# Mutations in a minibinder against a HAD-type hydrolase

Binding this site on a TIGR01459 family HAD-type hydrolase from Alphaproteobacteria posed a mixed chemical problem: a partner had to satisfy the polar backbone of a β-strand, cover the aromatic and aliphatic side chains around it, and accommodate nearby charges. All structures and outcomes described here were computed by a model, not measured in an experiment.

Target sequence: MHELSSRYPVWFCDIWGVVHDGHTPNPATSDTLSRHRANGGIVILVTNSPRSNVGVEKQIAAIGVPRATHDAIVTSGDVTRTLIEEHGGGRIFHLGPERDHSIFEGLDVQRVPLDDAKAVLCTGLFNDRTETPDDYRELLASIKSRDLEMICANPDKIVRIGSRILFCAGALADAYQGSAARF

Starting binder sequence: FSFSNSFSSHSLLKRMFKRAFKRFGLEIDSEDELEKIAKAFKESKKKGKDGKSIFMIDPDGDVKILFISR

In the starting model, the binder's first strand paired with the target backbone at V10 and F12, while its first helix lay across a surface that included target F12, I44, V79 and P155. Each mutant was made from the best design so far, called the incumbent, and compared with it.

## I to V at position 57

Binder I57, in the first strand, formed a backbone hydrogen bond with target V10 and rested against target F12. With valine there, the binder was predicted to hold the target more firmly, and this mutant became the incumbent. V57 kept both interactions, while binder F3 lost contact with target H87. The contacts did not explain the gain, although a smaller β-branched residue may have fitted more easily.

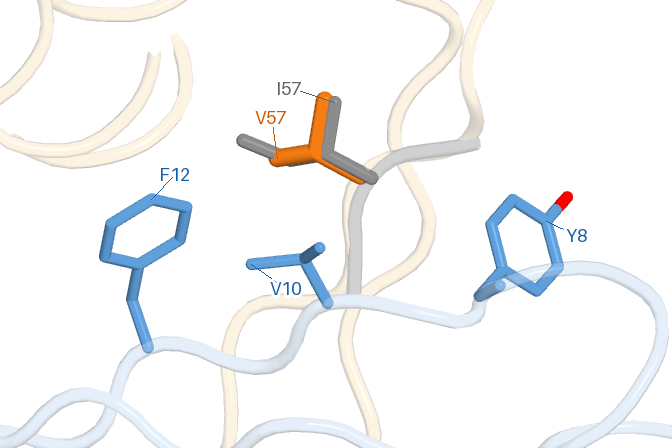
I to V at position 57 beside target Y8, V10 and F12, with the old side chain gray, the new one orange and target residues blue. The close-ups each come from a single predicted structure, whose polar contacts are dashed; only those that persist from model to model count as bonds in the text.

## M to I at position 56

Binder M56, in the same strand, touched target L4, Y8 and W11. Per the model, isoleucine probably impaired recognition of the target, and methionine was retained. I56 reached target Y8 and W11 but not L4, and several contacts shifted elsewhere. Methionine's longer, unbranched chain may have been better able to span this hydrophobic patch.

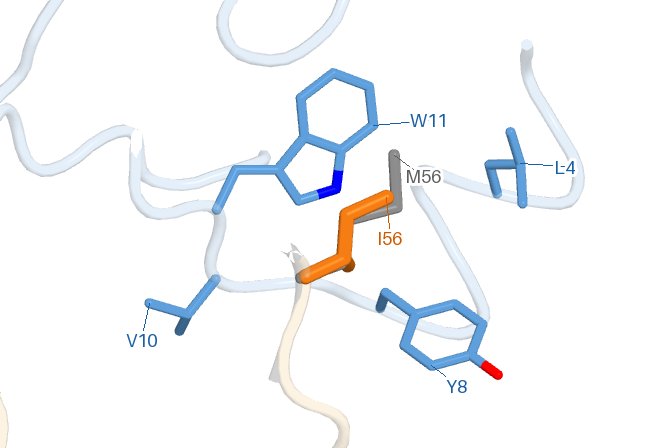
M to I at position 56, with target L4, Y8, V10 and W11.

## R to Q at position 23

Binder R23, in the first helix, only grazed target D71 and A72. The glutamine mutant was predicted to bind about as strongly as the incumbent and was not kept. Q23 retained a marginal contact with target A72, and the result suggested that the positive charge near target D71 had contributed little.

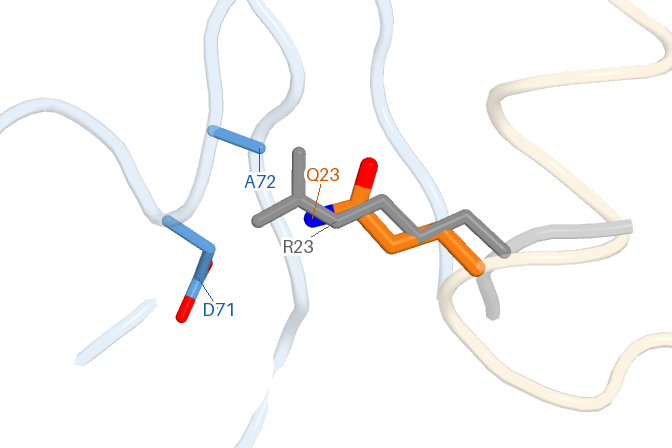
R to Q at position 23, with target D71 and A72.

## F to Q at position 7

Binder F7, early in the first helix, lay against target L83 and I151. With glutamine, the modelled binder held the target about as firmly, and the incumbent stood. Q7 made no persistent target contact, so the ring's hydrophobic packing appeared dispensable.

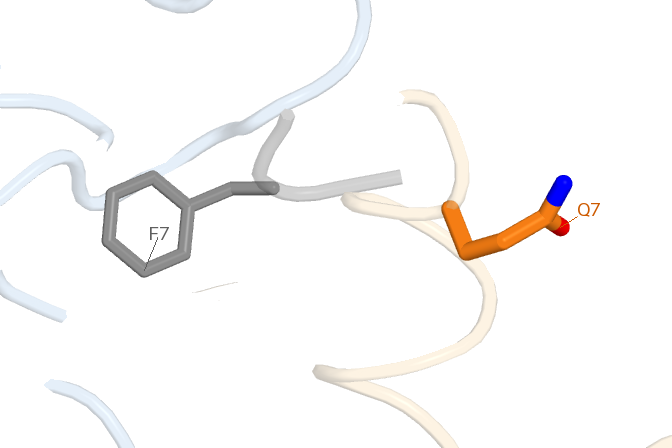
F to Q at position 7, with the previous binder superimposed on the mutant's pose.

## F to L at position 24

Binder F24, late in the first helix, covered target I42, I44, D71 and A72. The prediction was that leucine probably weakened recognition, and the mutation was dropped. L24 still met the two target isoleucines but no longer reached D71 or A72. Binder R23 gained a hydrogen bond to the backbone of target I73, while binder L26 and I54 lost some packing. Leucine was probably too small to replace the ring.

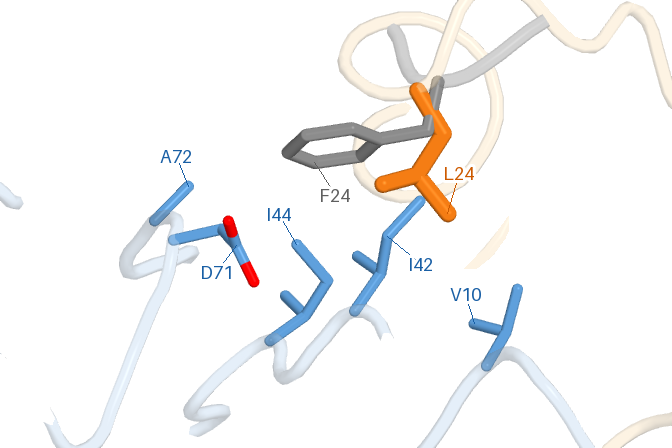
F to L at position 24, with target V10, I42, I44, D71 and A72.

## K to R at position 64

Binder K64, in the second strand, leaned on target L4 and Y8. The arginine mutant was computed to bind about as strongly as the incumbent, so lysine stayed. R64 touched the same residues, as might be expected of another long, positively charged side chain.

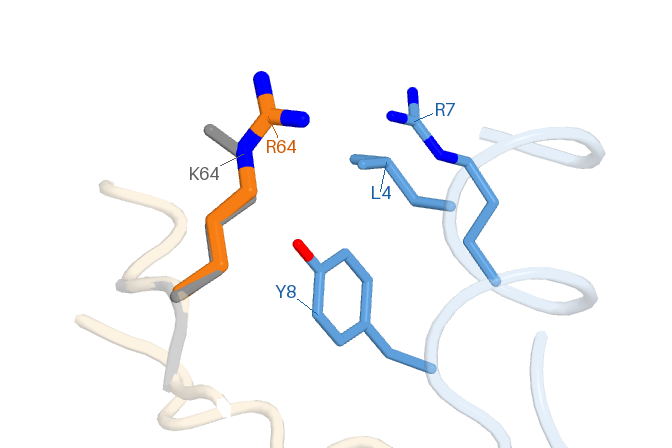
K to R at position 64, with target L4, R7 and Y8.

## V to S at position 57

Binder V57 paired with the backbone of target V10 and contacted target F12. With serine, the binder was predicted to hold the target less firmly, and valine remained. S57 had no persistent target contact, and the pose shifted, with binder L66 now hydrogen-bonded to the backbone of target F12. Serine is polar and favors strands less than valine or isoleucine, which may explain how a side-chain change disturbed backbone pairing.

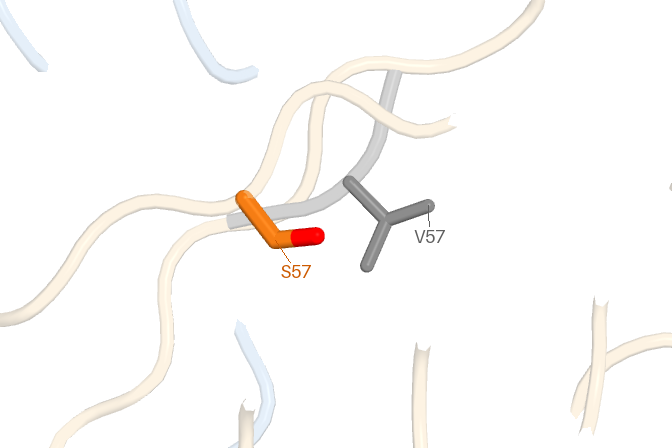
V to S at position 57, with the previous binder superimposed on the mutant's pose.

## L to M at position 12

Binder L12, in the first helix, contacted target V79 and P155. Per the model, methionine probably enhanced recognition, and this mutant became the incumbent. M12 kept those contacts and added target S76. Its flexible chain may have filled the site more fully, outweighing the loss of binder R15's salt bridge to target E86 and binder K52's contact with target V18.

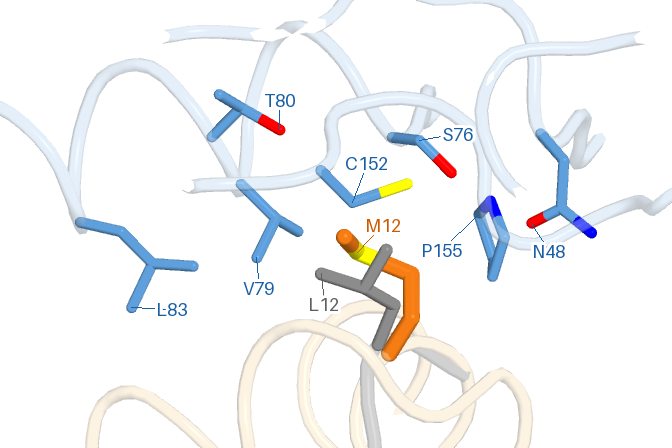
L to M at position 12, with surrounding target residues including S76, V79 and P155.

## S to T at position 6, F to E at position 7 and F to K at position 17

In the binder's first helix, S6 brushed target C152, F7 lay against target I151 and F183, and F17 met target F12. The triple mutant was predicted to bind far less strongly than the incumbent and was discarded. It could not be placed reliably on the target, so its contacts were unknown. Putting a charge into the hydrophobic packing at position 17 was a plausible cause, particularly as position 7 had tolerated glutamine, but none of these mutations was tested alone.

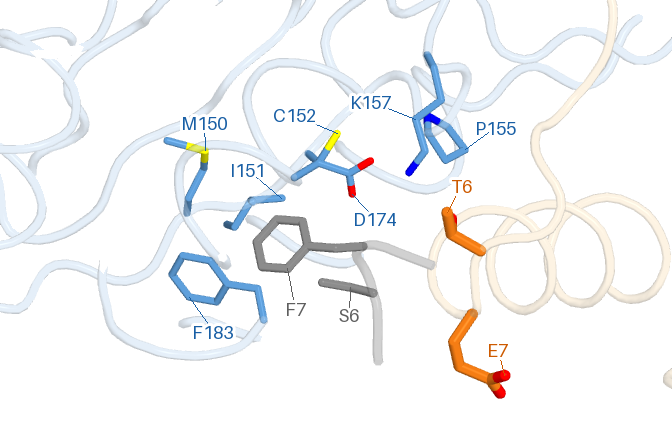
F to E at position 7 and S to T at position 6, superimposed on the earlier pose near target residues including I151, C152 and F183.

## S to K at position 8

Binder S8, in the first helix, made only glancing contact with target P155. With lysine, the binder was expected to hold the target about as firmly, and the incumbent was unchanged. K8 also only skimmed target P155, suggesting a peripheral position with room for a long, charged residue.

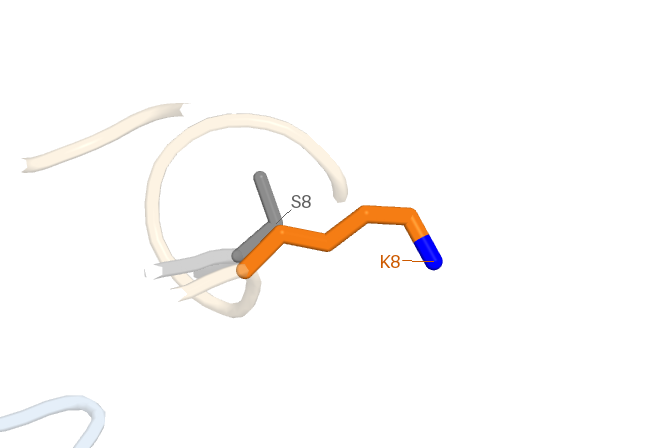
S to K at position 8, with no target residue near enough to be shown.

## F to M at position 24

The ring of binder F24 still spanned target I42, I44, D71 and A72. According to the model, methionine probably impaired recognition, and phenylalanine was retained. Like leucine, M24 kept target I42 and I44 but lost D71 and A72, and binder R23 again bonded to the backbone of target I73. The shared pattern suggested that this site needed the breadth of a ring as well as hydrophobicity.

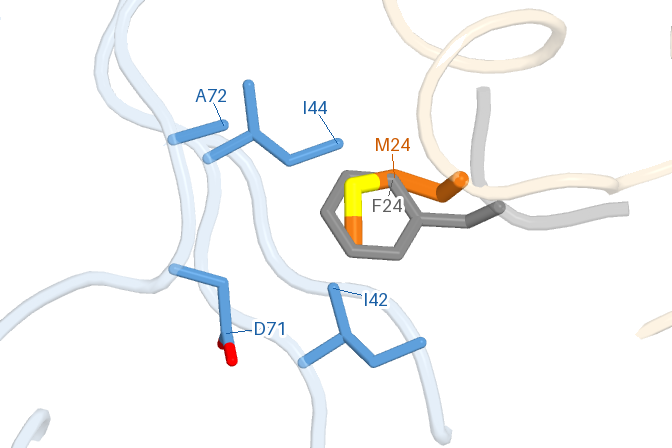
F to M at position 24, with target I42, I44, D71 and A72.

## S to A at position 4, A to I at position 20 and I to A at position 54

In the binder's first helix, S4 had no lasting target contact and A20 sat against target F12 and I44. Binder I54, in the first strand, touched target W11, T32 and L33. This mutant was computed to bind far less strongly than the incumbent and was dropped. No reliable pose emerged. Isoleucine may have crowded position 20, and alanine may have left a cavity at position 54, but their effects could not be separated.

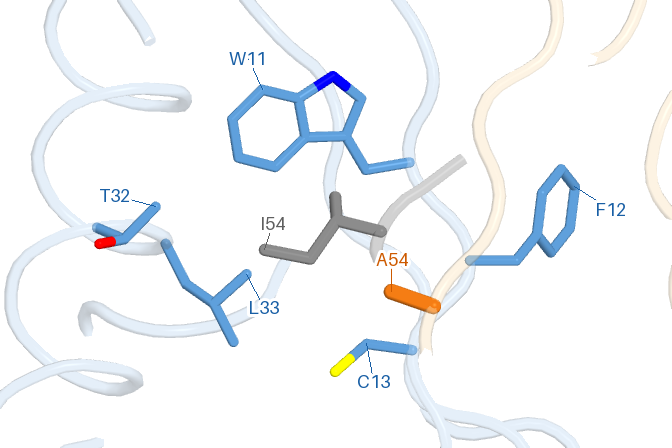
I to A at position 54, with target W11, F12, C13, T32 and L33.

## S to F at position 4

Binder S4, at the start of the first helix, lacked a consistent partner on the target. With phenylalanine, the modelled binder held the target about as firmly, and serine stayed. F4 reached target Q177, but laying a ring against a polar residue at the rim apparently offered little.

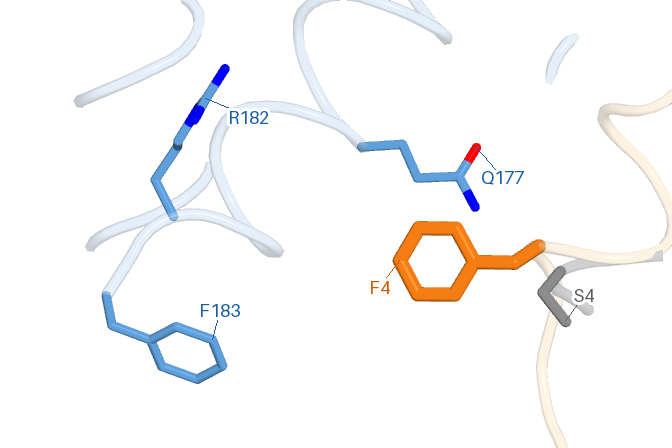
S to F at position 4, with target Q177, R182 and F183.

## K to H at position 64

Binder K64 rested on target L4 and Y8. Per the model, histidine probably left recognition intact, and the incumbent stood. H64 preserved both contacts, as arginine had, so this position seemed to accept side chains of quite different shapes.

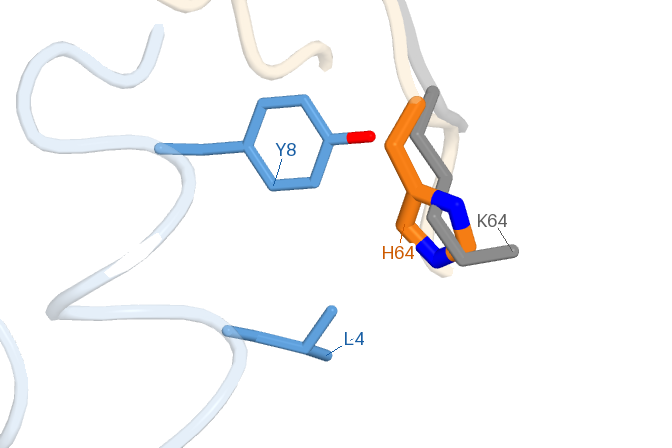
K to H at position 64, with target L4 and Y8.

## D to L at position 62

Binder D62, in the second strand, formed a salt bridge with target R7. The leucine mutant was predicted to bind less strongly than the incumbent and was not kept. L62 only brushed target R7 and Y8. The mutation probably gave up a useful charge pair without supplying much hydrophobic packing in return.

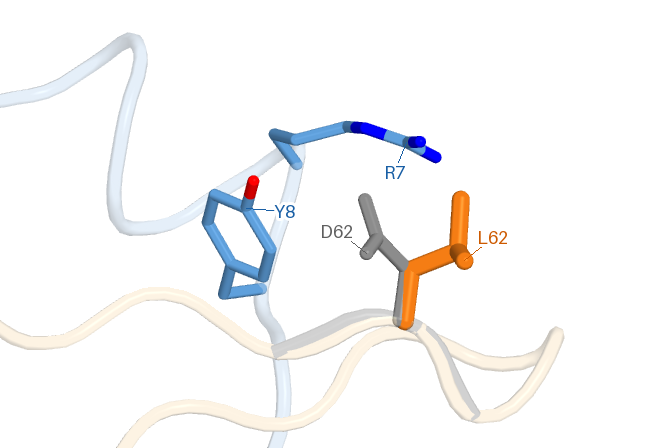
D to L at position 62, with target R7 and Y8.

## S to R at position 8, F to W at position 41 and F to L at position 55

Binder S8 grazed target P155, and binder F41, in the second helix, touched target V46. Binder F55, in the first strand, both paired with the backbone of target F12 and packed against that residue. With all three mutations, the binder was predicted to hold the target far more firmly, and this mutant became the incumbent.

W41 extended across target F12, C13, D14 and V46. L55 kept the backbone hydrogen bond but gave up the packing, while R8 lightly touched target C152, A173 and Q177. The smaller leucine may have made room for tryptophan's larger ring system against the target strand. No mutation was isolated, however, so the gain belonged to the set.

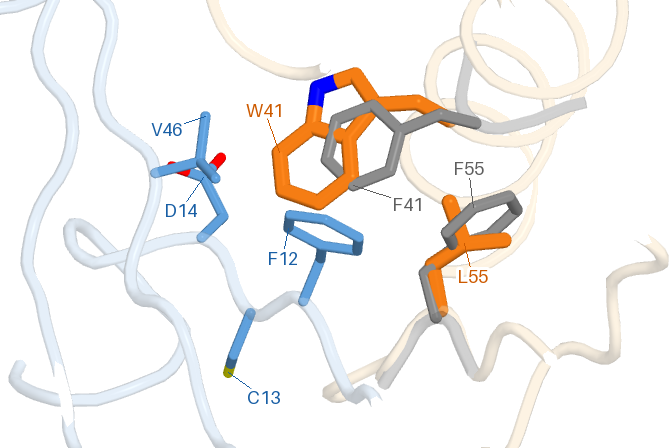
F to W at position 41 and F to L at position 55, with target F12, C13, D14 and V46.

## F to I at position 17

Binder F17, in the middle of the first helix, lay against target F12. The model indicated that isoleucine probably impaired recognition, and phenylalanine remained. I17 scarcely reached target F12. A shorter, β-branched side chain probably could not reproduce the aromatic contact and may also have suited the helix less well.

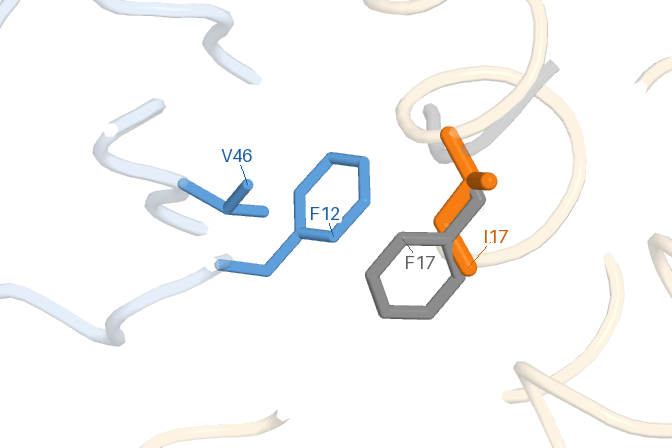
F to I at position 17, with target F12 and V46.

## F to Y at position 17

The same binder F17, in contact with target F12, was changed to tyrosine. This mutant was predicted to bind far less strongly than the incumbent and was discarded. Y17 still met target F12, and contacts were even gained elsewhere, so the contacts alone did not explain the loss. One possibility was that the added hydroxyl was buried without a hydrogen-bonding partner.

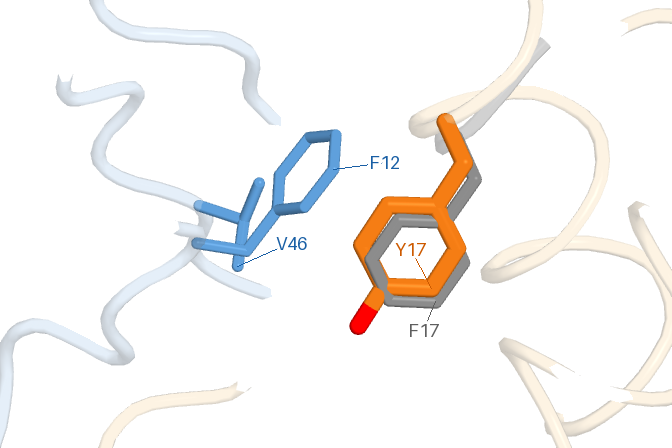
F to Y at position 17, with target F12 and V46.

## The final design and the target's preferences

The best design carried I to V at position 57, L to M at position 12, S to R at position 8, F to W at position 41 and F to L at position 55. It was predicted to bind far better than the starting binder, and its interface was modelled with confidence.

Final binder sequence: FSFSNSFRSHSMLKRMFKRAFKRFGLEIDSEDELEKIAKAWKESKKKGKDGKSILMVDPDGDVKILFISR

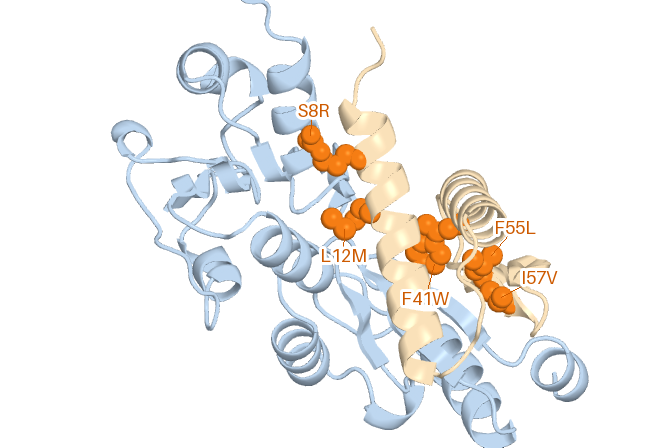
The final complex, with the target pale blue, the binder pale orange and side chains that differ from the start shown as orange spheres.

The predictions favored a binder that paired with the backbone of target V10 and F12 through positions 57 and 55, and enclosed target F12 in closely fitted nonpolar side chains. On the binder, this meant valine at 57, phenylalanine at 17, and tryptophan at 41 with leucine at 55, a pair tested only alongside arginine at 8. Around that core, they favored methionine's reach at 12 and 56, a phenylalanine ring at 24, and aspartate over leucine at 62, near target R7. Binder A20 and I54 also appeared worth preserving, although they were only changed together.

Binder positions 4, 7, 8, 23 and 64 tolerated the single mutations tried, without predicted benefit. The changes to avoid, according to the predictions, were serine in the paired strand at 57, β-branching at 56, nonaromatic replacements at 24, a hydrophobic substitute for the acid at 62, and either removing the ring or adding a polar group at 17.